The target was the RNase H domain of the Gag-Pol polyprotein from avian leukosis virus subgroup A: PVPGPTAFTDASSSTHKGVVVWREGPRWEIKEIADLGASVQQLEARAVAMALLLWPTTPTNVVTDSAFVAKMLLKMGQEGVPSTAAAFILEDALSQRSAMAAVLHVRSHSEVPGFFTEGNDVADSQATFQAY

The starting binder was a 120-residue nanobody: QLQLVETGGGLVKPGGSLRLSCVVSGFTYRYIWLAWVRQAPGKELEWVSDILWGFSLIYYADSVKGRFTISTDNAKNTLYLQMSSLKPEDTAVYYCARRLDRNSDTMDYWGQGTQVTVSS

Structure prediction before any mutation:
Amino acid sequence: PVPGPTAFTDASSSTHKGVVVWREGPRWEIKEIADLGASVQQLEARAVAMALLLWPTTPTNVVTDSAFVAKMLLKMGQEGVPSTAAAFILEDALSQRSAMAAVLHVRSHSEVPGFFTEGNDVADSQATFQAY
Amino acid sequence: QLQLVETGGGLVKPGGSLRLSCVVSGFTYRYIWLAWVRQAPGKELEWVSDILWGFSLIYYADSVKGRFTISTDNAKNTLYLQMSSLKPEDTAVYYCARRLDRNSDTMDYWGQGTQVTVSS
């Protein structure tokens, strides 16, 4: 984690939507990313990319339950950018940032309220990715 | 380098409609925060609307909600502001600008502006 705001991401194959959720003062903001033709992995990559662009000049935490995105970001930091659409989307978002981002991989949530209870309650998240 | 050029301003009667365009050229990201900002005569700059291009994440100032619509056209690299139910209070120079951060009022690229005058 880094000192700064947190955005939470998720996606559902049953609804064909990615979701980004964050706090604005006392209120939760939510944005859906719909694409019937996209896999859940593609939707999670797009959700993480949007989250990375919410505060490009502020240290930001992005929470994902996607092992796919978490592994891709780790590989990008170690081995360079793979030539996949998801990697290009994530790289575009990261390259526009001037502040640090941490991508925190947490276990999948089966219920939306549990996922959004508190950012600080991701204590079982041990995956941290420093992008820049 | 990123360039922003506004067009579409003019004189319109109260209750009328007008569509502003902002052509984006130069250094282009896949996703970019763009804003419409206006300045009425003798007044400070007033933010009107934001969009995160690529995700259609859109915000409006309370003074224009329900009357103005921001949108984009990827094929034309153009940002639009559709204004309807125009009031004399909407008279201003309208700028499109690149917003650096949601938590900052800092814009690092500005267009030249286009004049909108709402008068009977």
């Amino acid at each position: 984690p880094v000192p700064g705001p947190t955005a939470f991401t998720d996606a559902s194959s049953s609804t064909h939507k990615g979701v980004v959720v964050w706090r604005e003062g006392p209120r939760w903001e939510i944005k859906e990313i719909a694409d019937l033709g996209a896999s859940v992995q593609q939707l999670e990559a797009r959700a993480v990319a949007m989250a990375l662009l919410l505060w490009p000049t502020t240290p930001t935490n992005v929470v994902t339950d996607s092992a796919f995105v978490a592994k891709m970001l780790l590989k990008m930091g170690q081995e360079g950018v793979p030539s996949t659409a998801a990697a290009f989307i994530l790289e575009d978002a990261l390259s526009q940032r001037s502040a640090m981002a941490a991508v925190l991989h947490v276990r999948s949530h089966s219920e939306v309220p549990g996922f959004f209870t508190e950012g600080n309650d991701v204590a079982d998240s041990q995956a941290t990715f420093q992008a820049y | 380098q990123l360039q922003l050029v506004e067009t579409g301003g003019g004189l319109v009667k109260p209750g009328g409609s007008l569509r502003l365009s902002c052509v984006v050229s130069g250094f282009t990201y896949r996703y970019i925060w763009l804003a419409w900002v206006r300045q009425a005569p003798g007044k400070e700059l007033e933010w009107v609307s934001d969009i995160l291009w690529g995700f259609s994440l859109i915000y409006y100032a309370d003074s224009v909600k329900g009357r103005f619509t921001i949108s984009t056209d990827n094929a034309k690299n153009t940002l639009y502001l559709q204004m309807s139910s125009l009031k004399p209070e909407d008279t201003a120079v309208y700028y499109c600008a690149r917003r650096l951060d949601r938590n900052s009022d800092t814009m690092d690229y500005w267009g030249q502006g286009t004049q909108v005058t709402v008068s009977s």

The site centred on a hydrophobic helical stretch of the target (A49, M50, L53, L54) and the following loop (W55 to T58). Around it lay the target's strand residues W22, E24, K31 and I33, and its D92 and Q96. Numbering is sequential along each chain, with no antibody scheme applied.

Every structure here was predicted, and every outcome came from a computed assessment of the interface rather than an experiment. Each step mutated the parent sequence, meaning the best design so far, and mutations were kept only if the design ranked higher.

The first step, R30S with N103D, ranked lower than the starting sequence. The binder's R30 had rested against target D92 and made a backbone hydrogen bond to it, while N103 had only grazed target W55. The mutant could not be placed reliably, so its contacts were unknown.

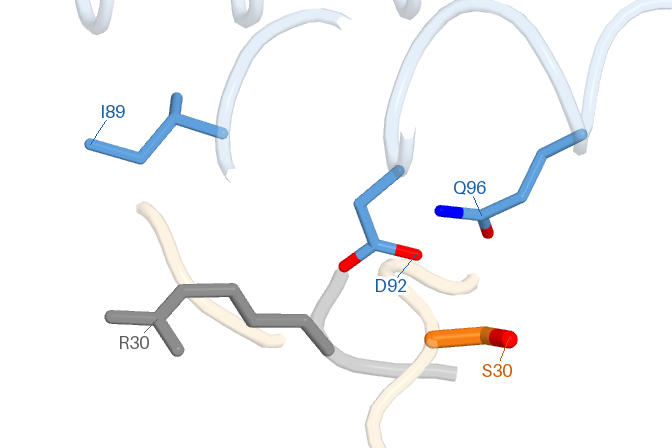
R30S near target I89, D92 and Q96, with the old side chain in gray, the new one in orange and target residues in blue. Dashes in these pictures mark polar contacts in a single prediction; the discussion ignores those that don't recur across predictions.

Combining R30E, W33L, F55W and N103Y weakened the modelled interaction. The binder's F55 had nestled among target I33, R46, A49 and M50, and W33 had hydrogen-bonded to the backbone of target L53. Leucine's side chain cannot make that bond, and E30 may have repelled target D92, but no dependable pose emerged to support either idea.

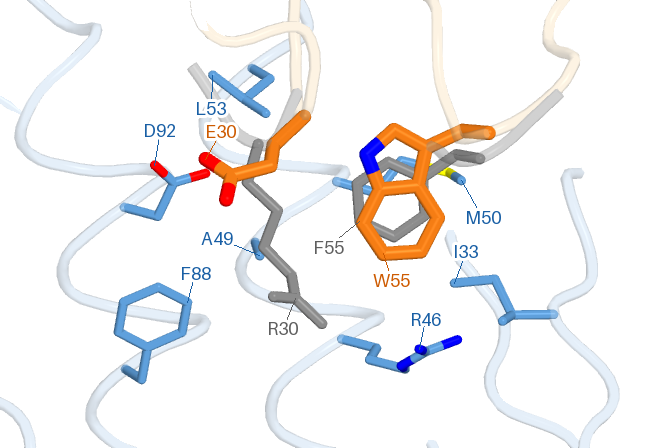
F55W and R30E, with target I33, R46, M50, L53 and D92.

L57D with D101F also ranked lower, and the binding mode became uncertain. The binder's L57 had leaned on target W22 and K31, while D101 had hydrogen-bonded to target T57 and T58. Putting a charge into a greasy contact or removing hydrogen-bond acceptors could each have been costly.

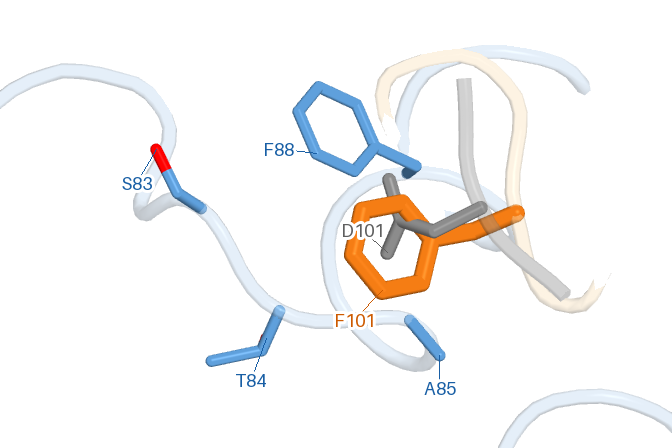
D101F near target S83, T84, A85 and F88, with the old binder laid onto the new pose.

The modelled interaction got weaker with F55L and D101I. These removed the ring lying against the target's helix and the carboxylate holding its loop. Either loss might explain why the nanobody found no convincing position.

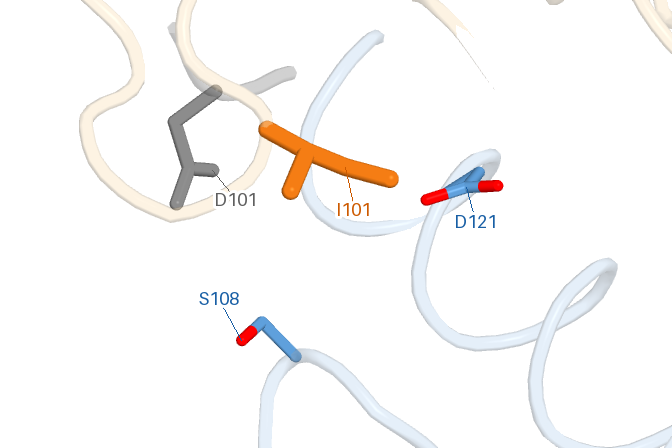
D101I near target S108 and D121, with the old binder overlaid on the new pose.

I32R and L34M, both in CDR1, ranked higher and entered the parent sequence. The binder's I32 had brushed target Q96, and the longer R32 also reached lightly toward target P56 and T57. Position 34 made no lasting contact before or after. Between them, W33 gained a hydrogen bond to the backbone of target L54, so the benefit may have come from a subtly reseated loop.

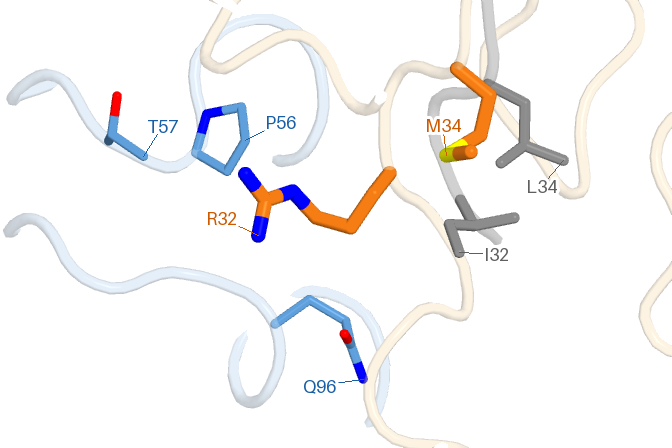
I32R and L34M, with target P56, T57 and Q96.

With S56D and R102L, the modelled interaction got much stronger, and both were kept. The binder's R102 had formed a salt bridge with target E24. Leucine gave that up but packed against target W22, L54 and W55, retaining a backbone hydrogen bond with L54. Position 56 kept its backbone bond to target K31. A nonpolar side chain plausibly suited the tryptophan-lined patch better, although this step did not separate the two mutations.

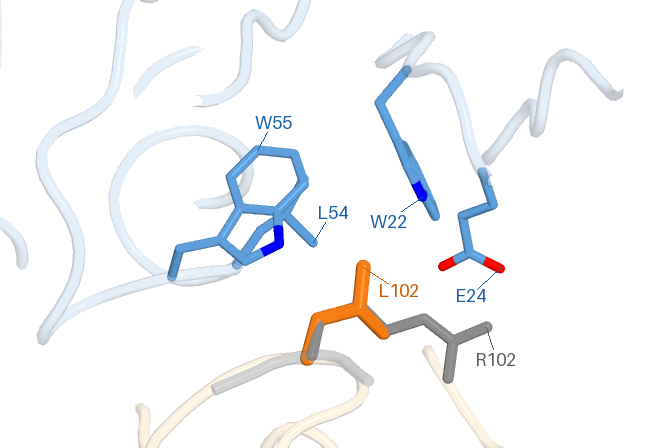
R102L among target W22, E24, L54 and W55.

R30K plus W33M ranked far lower. In the parent sequence, R30 formed a salt bridge with target D92, and W33 bonded to the backbone of target L53 and L54. The mutant docked differently, with K30 skimming target D10 and S12 and M33 skimming target W28. Methionine lacks tryptophan's ring NH, which may have cost the binder an anchor.

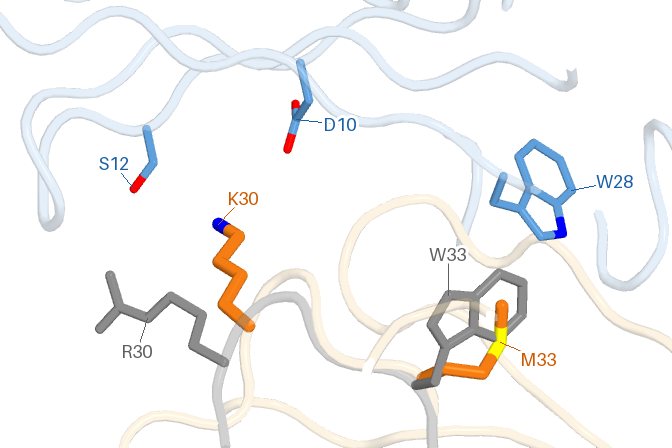
R30K and W33M near target D10, S12 and W28, with the old binder laid onto the new pose.

Y31K and R99K gave a weaker modelled interaction. The binder's Y31 had lain against target L53 and D92. Lysine kept the L53 contact and formed a salt bridge with D92, but the binder's R30 lost its own, so the new ion pair may have been merely a trade. Position 99 stayed off the interface.

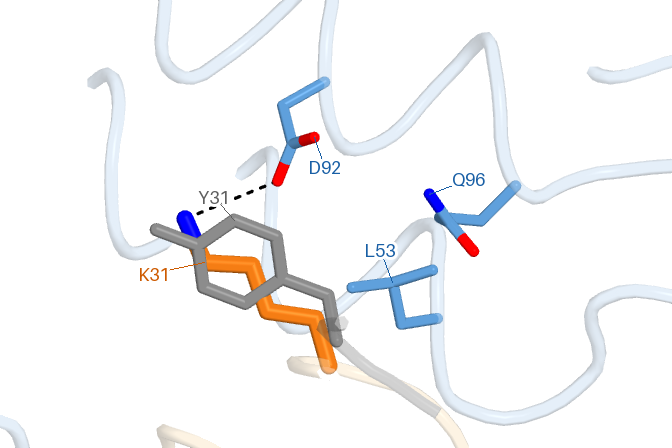
Y31K beside target L53, D92 and Q96.

Pairing Y31K with T28D ranked far lower than the parent sequence. The binder's K31 again took over the salt bridge to target D92. Position 28, previously just touching target Q96, now put a negative charge near that same aspartate, and repulsion probably added to the loss.

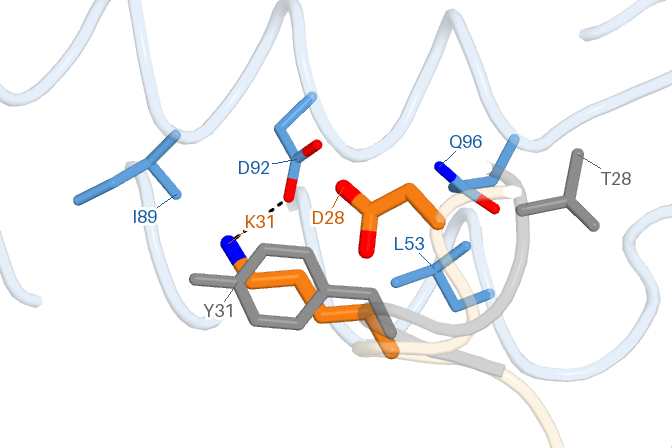
Y31K and T28D, with target L53, I89, D92 and Q96.

R30L with D101M made the modelled interaction much weaker and left no trustworthy pose. Nonpolar side chains could reproduce neither R30's salt bridge to target D92 nor D101's hydrogen bonds to target T57 and T58, which was a likely reason.

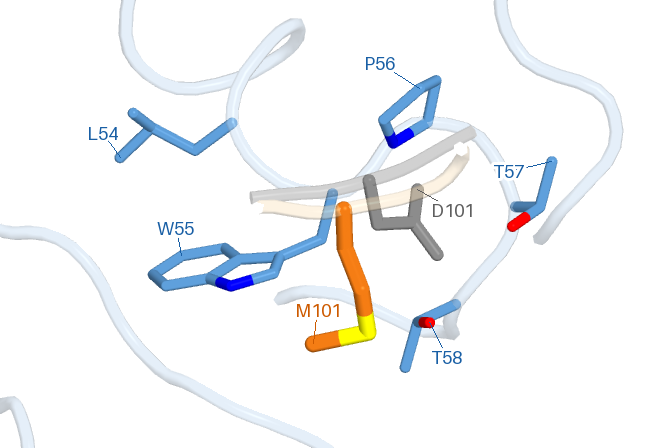
D101M beside the target's L54 to T58 segment.

D56E and L102M left the ranking about the same and were not adopted. The binder's E56 kept the backbone bond to target K31, and M102 covered target W22, L54 and W55 as leucine had. Both positions seemed to tolerate a chemically similar replacement.

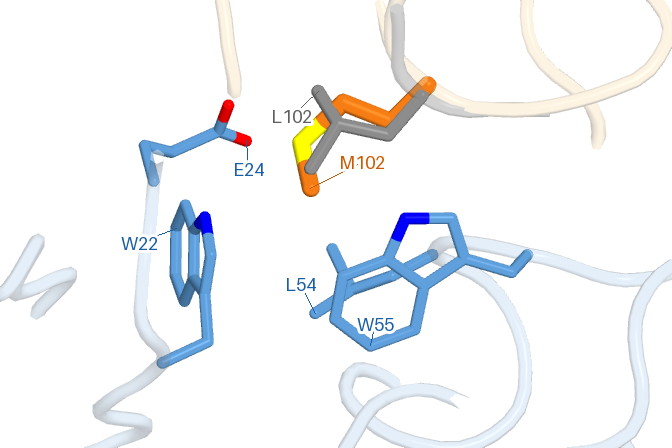
L102M among target W22, E24, L54 and W55.

The design carrying R32Y and L102R ranked lower. Arginine at 102 recovered the salt bridge to target E24 but lost leucine's packing and backbone bond. Meanwhile, Y32 gave up R32's contact with target P56 and only grazed Q96. The restored ion pair apparently did not cover these losses.

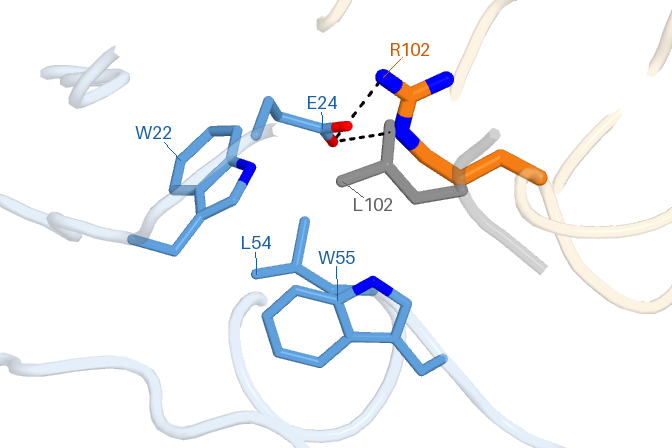
L102R with target W22, E24, L54 and W55.

Together, R32I, F55I, L102R and S104P weakened the modelled interaction sharply. This time R102 held target L54 and W55 as well as E24. However, I32 lost target P56, and I55 barely reached target M50 and L53, where phenylalanine had covered a broad patch. Position 104 had no stable contact either way. The thinner packing at 55 was one plausible cause.

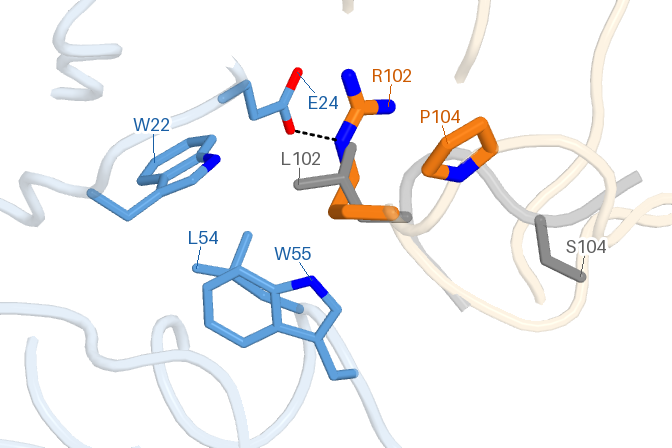
L102R and S104P, with target W22, E24, L54 and W55.

W53R and N103D ranked roughly level with the parent sequence, which stayed in place. Binder position 53 did not engage the target in either form. N103 had hydrogen-bonded to target E24, whereas D103 put a like charge beside it and bonded to target W55, effects that may have offset each other.

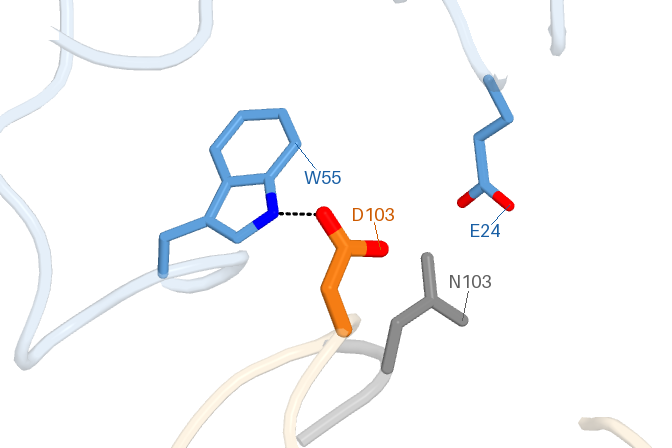
N103D with target E24 and W55.

R32Y, D56S, L102R and D105N ranked far lower. As with R32Y and L102R alone, the binder lost packing against target P56, W22, L54 and W55 while regaining the E24 salt bridge. S56 kept the backbone bond to target K31, and position 105 made no steady contact. The steeper drop pointed to D56S, D105N or both, though the contacts did not explain it.

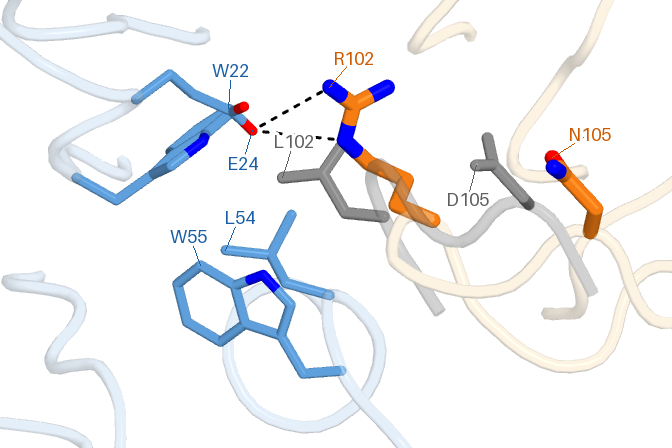
L102R and D105N, with target W22, E24, L54 and W55.

The modelled interaction became much weaker with D56W and L102A, and the nanobody's placement was unreliable. Alanine was probably too small to cover target W22, L54 and W55, and a bulky tryptophan may have disturbed the backbone bond to target K31.

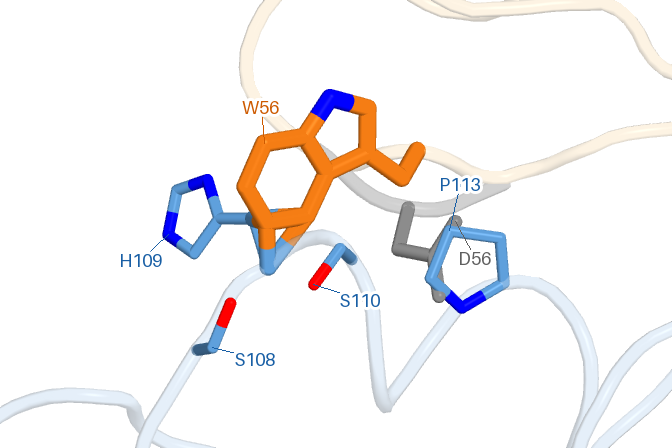
D56W near target S108, H109, S110 and P113, with the old binder overlaid on the new pose.

F55L with Y59L ranked far lower too, again without a credible pose. The binder's Y59 had only brushed target W22 and E24, whereas F55 had spanned target I33, R46, A49, M50 and L53. That made F55L the likelier cause, although it was never tested alone.

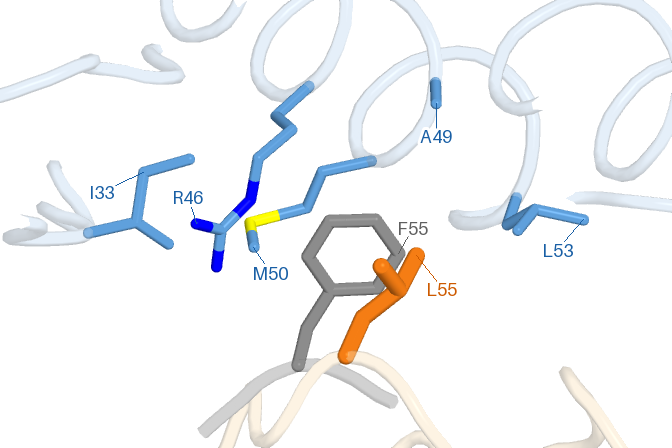
F55L with target I33, R46, A49, M50 and L53.

Y31K, G54L, R99K and D105N ranked slightly higher and were carried forward. The binder's K31 traded tyrosine's packing on target L53 and D92 for a faint touch on Q96, while R30 lost its salt bridge and settled against target Q96. The other mutated positions made no persistent contact. Since Y31K and R99K alone had ranked lower, G54L, D105N or both presumably made the difference, for reasons the contacts did not reveal.

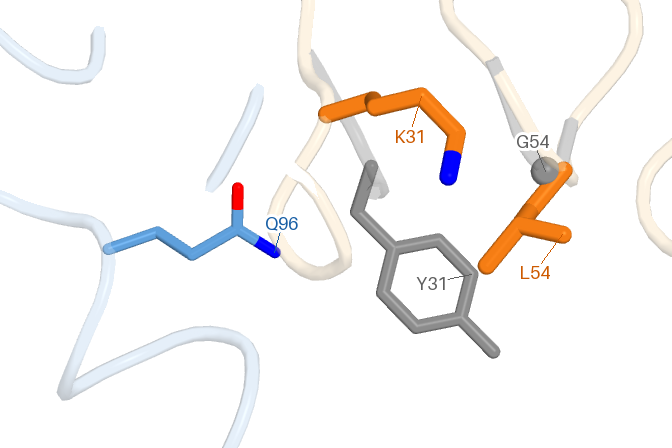
Y31K and G54L with target Q96, the old binder laid onto the new pose.

That design was the best overall and ranked far higher than the start, with a confidently predicted interface. It carried Y31K, I32R, L34M, G54L, S56D, R99K, R102L and D105N: QLQLVETGGGLVKPGGSLRLSCVVSGFTYRKRWMAWVRQAPGKELEWVSDILWLFDLIYYADSVKGRFTISTDNAKNTLYLQMSSLKPEDTAVYYCARKLDLNSNTMDYWGQGTQVTVSS

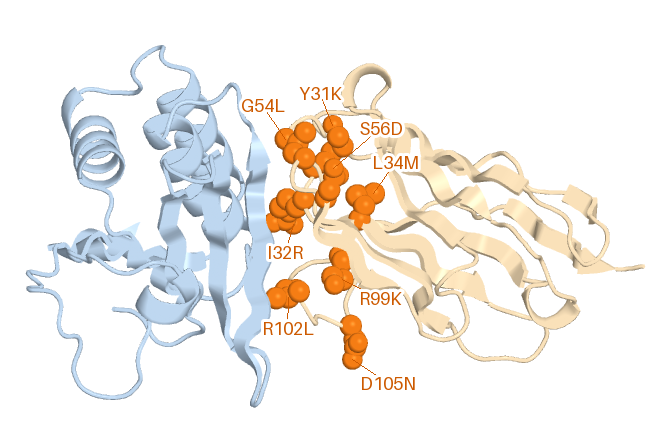
The final complex, with the target in pale blue, the binder in pale orange and side chains that differ from the start as orange spheres.

Against this target, the predictions favored hydrophobic packing held in place by hydrogen bonds. In CDR2, that meant F55 against target I33, A49 and M50, supported by L52 and L57, with aspartate or glutamate at 56 making a backbone bond to target K31. In CDR3, they favored D101 for bonding to target T57 and T58, and leucine or methionine at 102 against target W22 and W55. In CDR1, they favored W33 as a hydrogen-bond donor to the backbone of target L53 and L54, with arginines at 30 and 32 lying along target Q96 and P56.

Because mutations came in groups, the warnings were inferences: avoid replacing the binder's F55 or W33, making 101 nonpolar, putting alanine or arginine at 102, or adding acidic residues near target D92. A new salt bridge at the rim did not guarantee a stronger modelled interaction, particularly when packing was lost along with it.